The target was a YdhG-like domain-containing protein from Lactobacillaceae.

Target sequence: MKKYNQIEDYLADLAPMQLEVVQIMRELLLDAAPGASEVISYNMPAIKQNGQVLVYFAATKSHLGFYPTAAPIVAFADRLQNYETSKGTIKIPYDRPLPVKLIRDIVAYRIGQAGGAKK

Starting nanobody (VHH) binder, numbered sequentially rather than by an antibody scheme: QVQLVESGGGLVQPGGSLRLSCAASGRGFSVYVINWVRQPPGKGLEWVSGIMGHGGKAVYADSVEGRFTIIRDNDKKMVYLQMTSLKTEDTAVYYCAKDKLDEWFGSGDFESEGQGTQVTVSS

Predicted complex (target, then binder):
């Protein structure tokens, strides 16, 4: 199994359609988490802030995988009814738009967990 | 934040063609679904078409499907509406817009930031 050390190596292996959606997701996530860095973690792209990985994401054959951990999936269950989910996983079909506001709100939730922010 | 400006409108005869342009500036153009909406004389906004930021998927209102084509170029920050087989019912001010709520196609809650571009279909 190929191991990636940096995001550019990961991107180089993507099919053109997968690359397009991953690049858009990168832009969205970095905007949602100002000051965060991009890392490879669990052999996939992730956004890291203050020593913590906030979220992971990866292209699959059929969908973009968004992995915000289990807590946001429970917290946002009412807004995730139109998505296939499992513990720690939200599946975003390639033929649907990225849910921009939902993704931003989930990232903000993760940032709040790290910062201990109240409401 | 993205800013959108429309151009390319004009006077055409029924059966004619026009291509509208939507030029974007600012941040985040590629992440948003971009829509064309129109306001016929004396009426409210009516959704026309939308296109995803990736994959080229477009959707159309029934009234324009088969006649209009929405096209997106993320590198140039442009969206176009290629209109053919124009009818007098297509007369409207056309706006390009993102959804107020950053949600799915055709939510119906649009707010344009540009002045729009007038399309008049008349003999």

Nothing here was measured: all structures and effects on binding were computed predictions.

Mutating the binder's leucine 101 to phenylalanine and phenylalanine 105 to aspartate was predicted to render it far less potent at binding than the starting design, the initial running best. Leu101 had only grazed target Lys101, and Phe105 had no consistent partner, yet the new design could not be placed reliably on the target. The old contacts did not explain so large a loss, and both mutations were dropped.

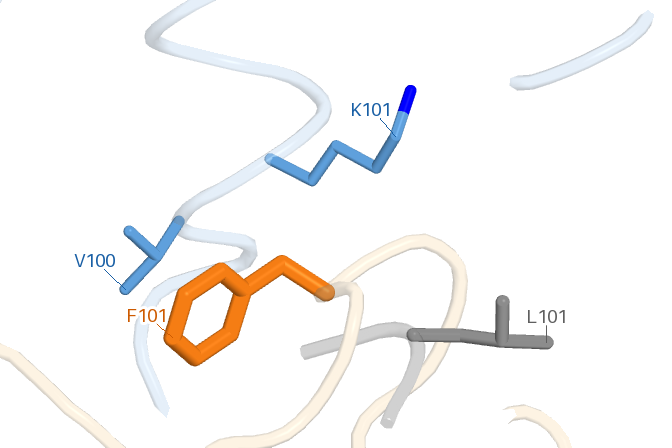
Leucine 101 to phenylalanine near target Val100 and Lys101, with the old side chain gray, the new one orange and target residues blue. Here and below, any dashes link polar atoms that lie close in one sampled model; the discussion ignores those that don't recur across predictions.

Changing valine 31 to isoleucine and lysine 57 to histidine yielded a binder expected to grip far less firmly than the running best. Val31 had rested against the target's hydrophobic Ile24, Leu28 and Val100, while Lys57 had lain against target Asp95 and hydrogen-bonded to its backbone. No dependable binding arrangement remained. Isoleucine may have crowded the patch, or histidine may have fallen short of the backbone. Neither was kept.

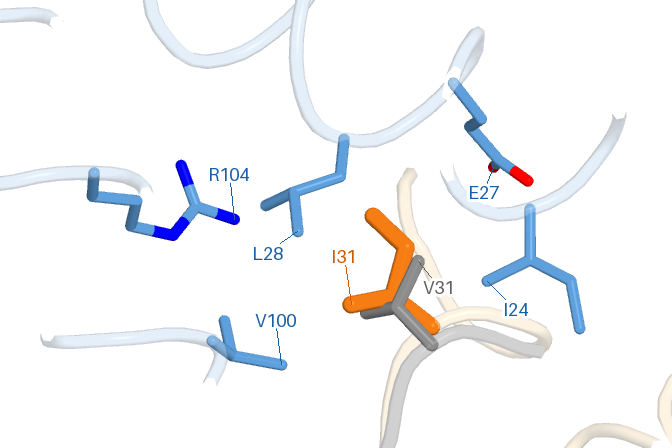
Valine 31 to isoleucine among target Ile24, Leu28 and Val100.

With glycine 28 to leucine applied, predicted binding was enhanced. Glycine, lacking a side chain, had scarcely reached target Glu27, whereas leucine lay against both Glu27 and Asp31 on a target helix. Even acidic residues have nonpolar carbons, and covering these plausibly supplied the gain. This design became the running best.

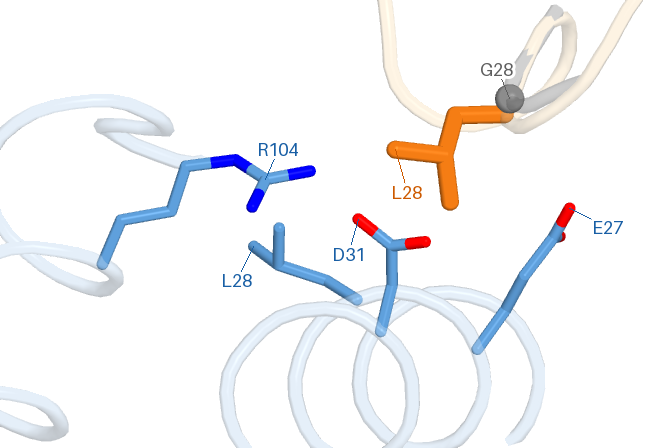
Glycine 28 to leucine beside target Glu27, Leu28 and Asp31.

Per the model, serine 30 to asparagine with leucine 101 to phenylalanine probably left affinity about the same. Ser30 had sat against target Ile24, while Asn30 only brushed Ile24 and Glu27, and Phe101 made no lasting contact. Because Phe101 was tolerated here, Asp105 became the likelier cause of the first design's loss, though it was never tried alone. The running best stood.

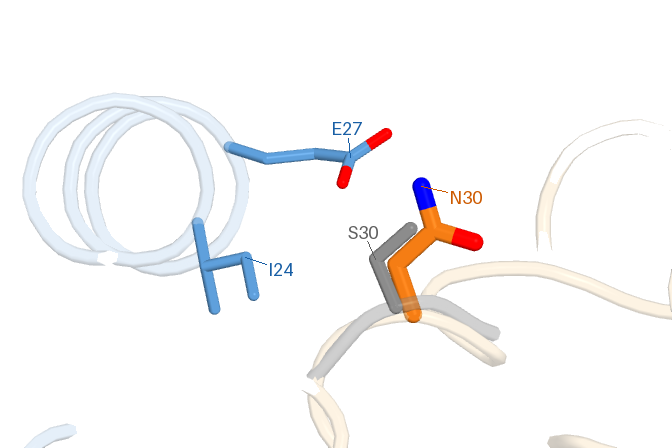
Serine 30 to asparagine near target Ile24 and Glu27.

Mutating valine 31 to phenylalanine and aspartate 102 to tyrosine was predicted to make the binder much less potent than the running best. Both original residues had touched target Val100, and with two aromatic rings in their place the model settled on no convincing complex. Crowding around that valine was a reasonable explanation, but either ring could have been responsible. Both were discarded.

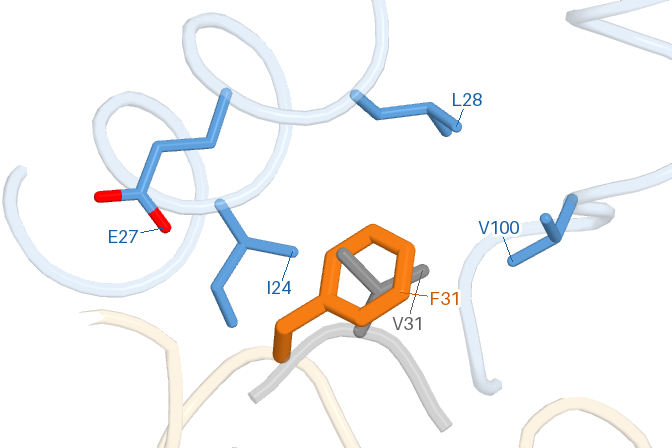
Valine 31 to phenylalanine among target Ile24, Glu27, Leu28 and Val100.

Changing methionine 52 to lysine and leucine 101 to arginine gave a binder with a far weaker modelled grip than the running best. Met52 had stretched along Asp95, Arg96 and Pro97 of a target loop, whereas Leu101 had been marginal. The design had no reliable placement and was set aside. A positive charge beside target Arg96 may have been a poor substitute for methionine's nonpolar surface.

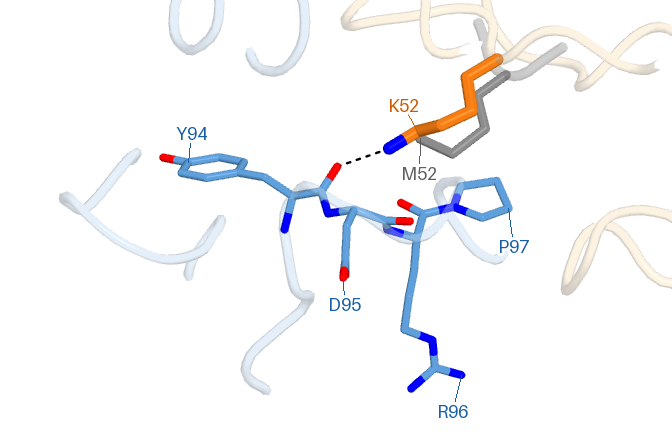
Methionine 52 to lysine beside target Asp95, Arg96 and Pro97.

With tyrosine 32 to methionine and leucine 101 to valine applied, binding was expected to be roughly maintained. Met32 gave up the tyrosine's contact with target Val100, Val101 found no regular partner, and binder Ser30 slipped off target Ile24. These contacts therefore seemed dispensable, a reminder that touching the target need not mean contributing much. The running best was unchanged.

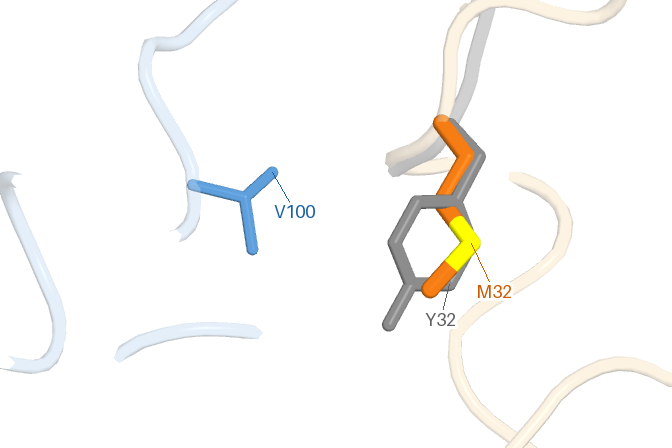
Tyrosine 32 to methionine near target Val100.

According to the model, valine 31 to alanine, methionine 52 to glutamine and histidine 54 to isoleucine together lowered affinity sharply. His54 had nestled among target Glu20, Val21, Ile24 and Pro97 while hydrogen-bonding to the backbone of Tyr94 and Arg96. An isoleucine side chain cannot form such bonds, and the other mutations reduced nonpolar surface. Any of these could explain why no credible complex emerged, and none was retained.

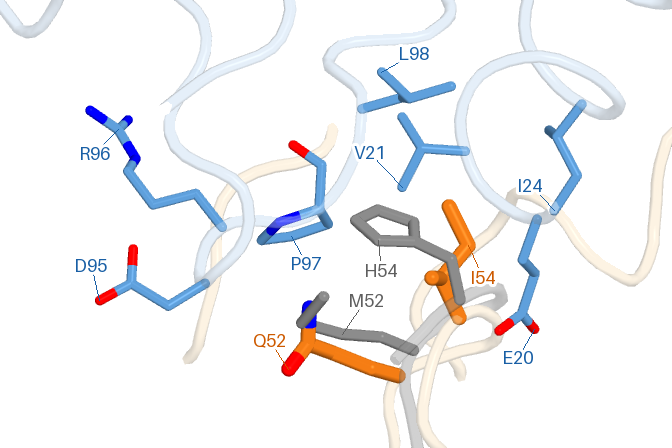
Histidine 54 to isoleucine and methionine 52 to glutamine near target Glu20, Val21, Arg96 and Pro97.

Mutating methionine 52 to glycine and histidine 54 to isoleucine left the binder far less potent than the running best, by prediction. Its position on the target was again uncertain, this time with Val31 intact. That pointed to Met52, His54 or both as anchors on the target loop around Arg96 and Pro97. The running best kept both residues.

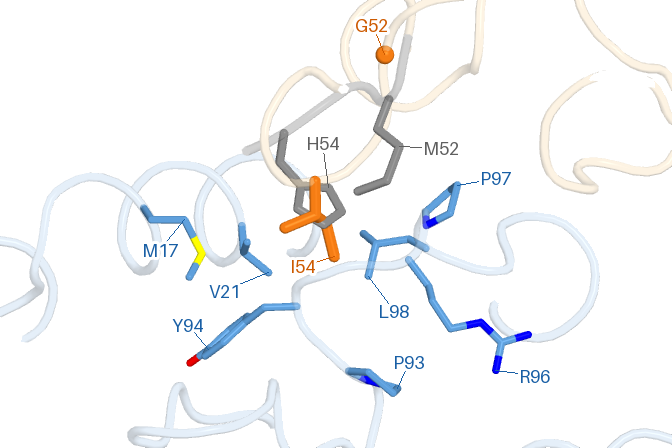
Histidine 54 to isoleucine and methionine 52 to glycine near target Val21, Tyr94, Arg96 and Pro97.

Changing arginine 27 to tyrosine and serine 30 to alanine yielded a binder computed to grip about as firmly as the running best. Arg27's salt bridge to target Asp31 gave way to tyrosine resting against the same residue, and Ala30 preserved the contact with target Ile24. Neither the charge pair nor the serine hydroxyl appeared essential, but the mutations were not carried forward.

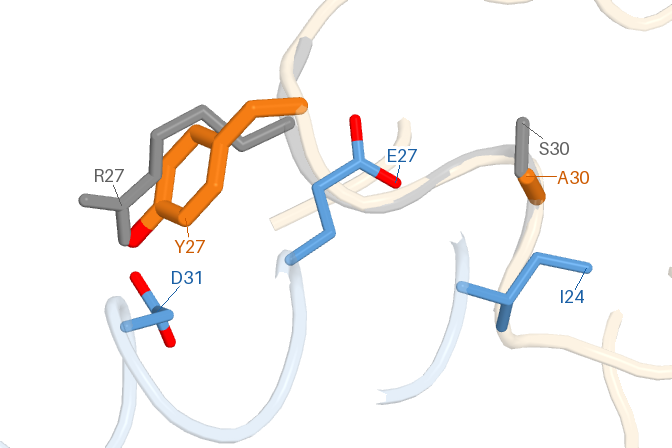
Serine 30 to alanine and arginine 27 to tyrosine beside target Ile24, Glu27 and Asp31.

With lysine 57 to arginine applied, predicted binding was essentially maintained. Like lysine, arginine lay against target Asp95 and hydrogen-bonded to its backbone. Both are long, positively charged hydrogen-bond donors, which probably made them interchangeable here. The running best retained lysine.

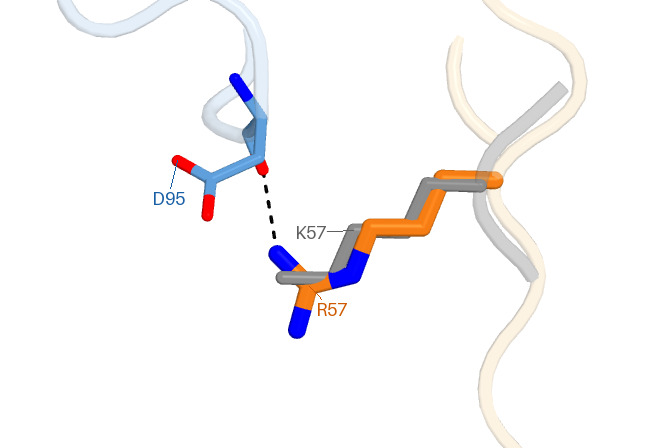
Lysine 57 to arginine beside target Asp95.

Per the model, methionine 52 to tryptophan with glycine 53 to leucine probably lowered affinity. Trp52 still met target Arg96 and Pro97 but missed Asp95, and Leu53 only skimmed target Ile24. Binder His54 lost contact with target Val21 and Ile24, while binder Ser30 traded Ile24 for a hydrogen bond to target Glu27. The added bulk seemed to disturb the neighbors' fit, and the design was dropped.

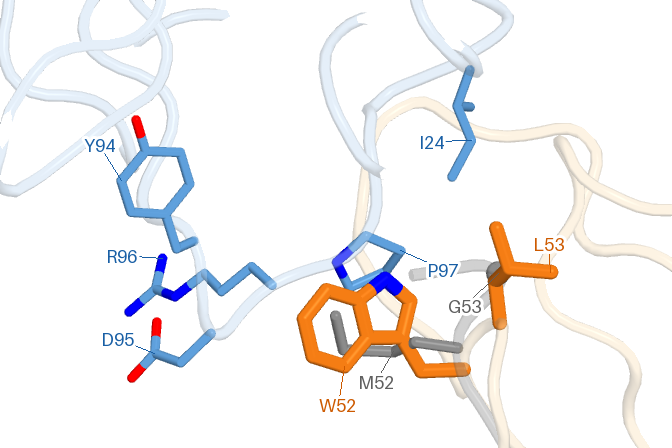
Methionine 52 to tryptophan and glycine 53 to leucine near target Ile24, Asp95, Arg96 and Pro97.

Mutating serine 30 to lysine and valine 33 to tryptophan was expected to render the binder far less potent than the running best. The compact originals had touched target Ile24 and Pro97, respectively, and their larger replacements left no trustworthy binding arrangement. One or both sites may have lacked room, and neither mutation was kept.

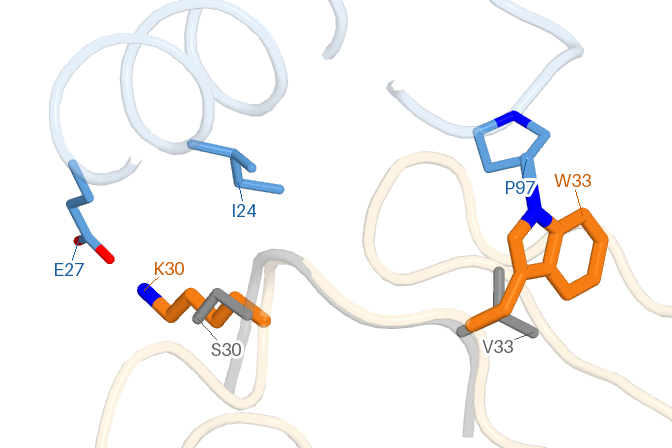
Serine 30 to lysine and valine 33 to tryptophan near target Ile24, Glu27 and Pro97.

Changing tyrosine 32 to arginine and aspartate 102 to leucine produced a binder predicted to hold much less firmly than the running best. Both original residues had leaned on target Val100, and the new design could not be positioned with confidence. Adding a positive charge while removing a negative one may have been unfavorable near target Lys101. The running best stood.

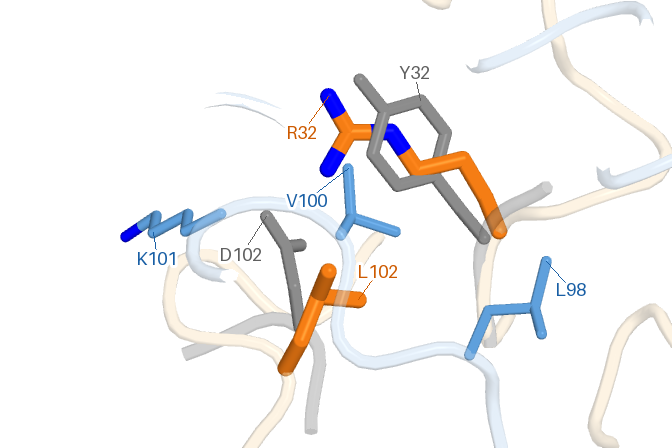
Aspartate 102 to leucine and tyrosine 32 to arginine, laid onto the earlier design's pose, near target Leu98, Val100 and Lys101.

With valine 31 to alanine, aspartate 102 to asparagine and glutamate 103 to isoleucine applied, modelled binding was enhanced. Asn102 stayed against target Val100 and added a hydrogen bond to the backbone of target Leu98, while the binder's Leu28 gained contact with the target's Leu28. Ala31 and Ile103 touched the target only lightly. The smaller residue at 31 may have let its neighbors settle closer, although no single mutation could be credited. All three entered the running best.

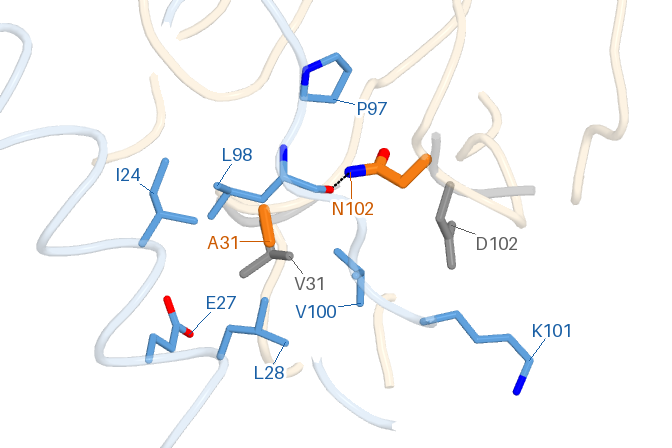
Aspartate 102 to asparagine and valine 31 to alanine near target Ile24, Leu28, Leu98 and Val100.

In the model, histidine 54 to glycine greatly lowered affinity relative to this running best. Glycine merely grazed target Glu20 and Ile24, losing the ring's close fit and its hydrogen bonds to the backbone of Tyr94 and Arg96. Elsewhere, binder Leu28 and Lys57 lost hydrogen bonds and Asn102 left target Val100, though Arg27 gained packing against target Asp31. This lone mutation, which was rejected, suggested that His54 helped seat the whole interface.

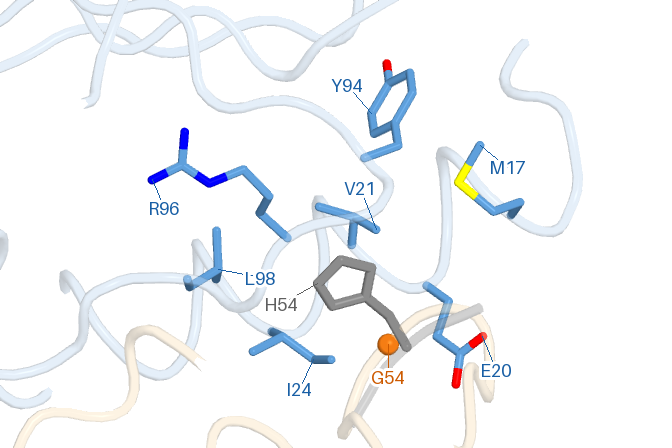
Histidine 54 to glycine among target Glu20, Val21, Ile24, Tyr94 and Arg96.

Mutating asparagine 102 to aspartate and tryptophan 104 to tyrosine was predicted to render the binder more potent than the running best. Asp102 lay against target Pro99 and Lys101 and hydrogen-bonded to the backbone of target Val100, Lys101 and Leu102. These three begin a helix, where exposed backbone NH groups suit a carboxylate. Trp104 had lacked a stable contact in the running best, but Tyr104 met target Pro97 and bonded to the Leu98 backbone, as Asn102 had done. Binder Leu101 also settled against target Lys101, while His54 left target Ile24. Since earlier designs had Asp102 without these bonds, its new role probably depended on the surrounding mutations. This design became the running best.

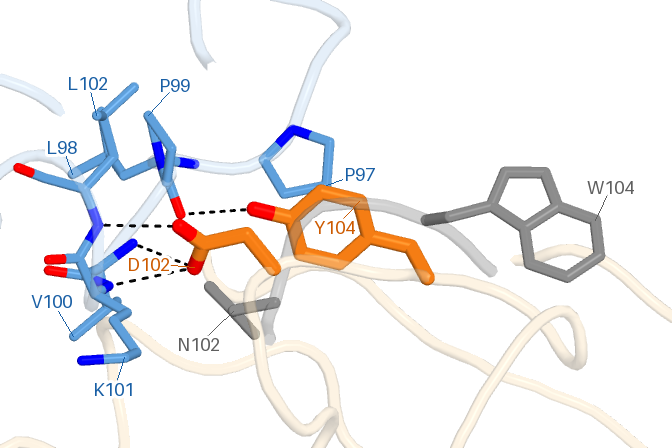
Asparagine 102 to aspartate and tryptophan 104 to tyrosine along target Pro97 through Leu102.

Changing alanine 31 to serine, tyrosine 32 to leucine and aspartate 102 to glutamate yielded a binder expected to grip far less firmly than the running best. No reliable complex was obtained. Glutamate kept the charge, but its extra carbon may have moved the carboxylate out of register with the target backbone. The other two mutations, both near target Val100, could also have contributed, and all were dropped.

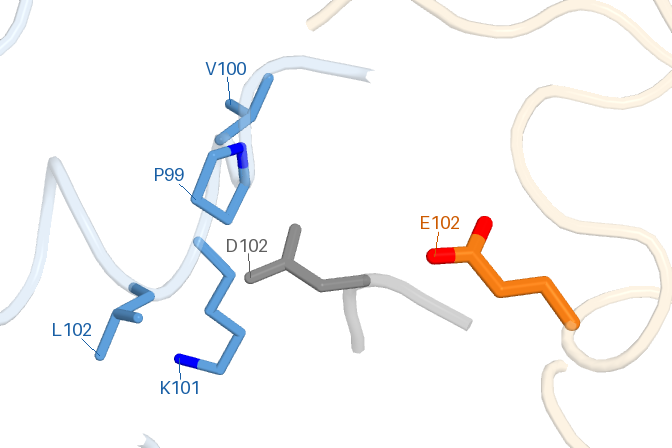
Aspartate 102 to glutamate, laid onto the earlier design's pose, near target Pro99 through Leu102.

The best design overall carried glycine 28 to leucine, valine 31 to alanine, glutamate 103 to isoleucine and tryptophan 104 to tyrosine. It was predicted to bind far better than the start, with a confidently modelled interface.

Final sequence: QVQLVESGGGLVQPGGSLRLSCAASGRLFSAYVINWVRQPPGKGLEWVSGIMGHGGKAVYADSVEGRFTIIRDNDKKMVYLQMTSLKTEDTAVYYCAKDKLDIYFGSGDFESEGQGTQVTVSS

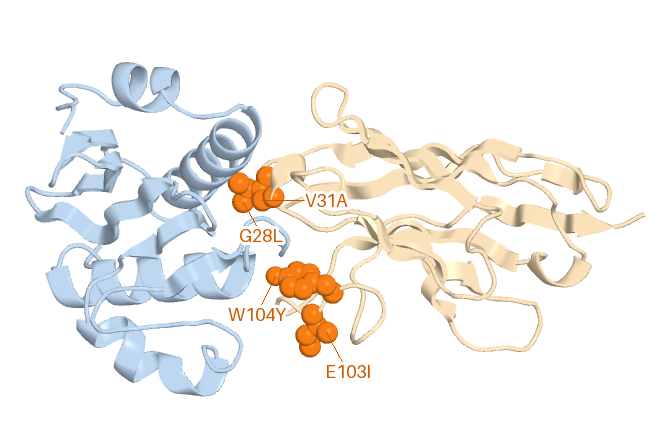
The final complex, with the target pale blue, the binder pale orange and side chains that differ from the start as orange spheres.

Taken together, the predictions favored a binder that hydrogen-bonded to the target's backbone between Tyr94 and Leu102 while covering Pro97 and the nearby helix face. Binder His54 had the clearest support, with a ring that could both pack and hydrogen-bond. Around it, the favored set was a flexible, nonpolar Met52, a compact Val33 and either lysine or arginine at 57. Asp102 and Tyr104 were favored as a pair, offering a short carboxylate to the start of a target helix and a hydroxyl-bearing ring to the loop before it. Leucine at binder position 28 added useful packing, and a small residue seemed to suit 31. Binder positions 27, 30, 32 and 101 tolerated some substitutions without gain.

The predictions argued most directly against removing His54. Less certainly, because the mutations came in combinations, they disfavored extra bulk at binder positions 31, 33 and 53, replacing Met52, histidine at 57, a longer or hydrophobic side chain at 102, aspartate at 105, and new positive charges at 30 or 32.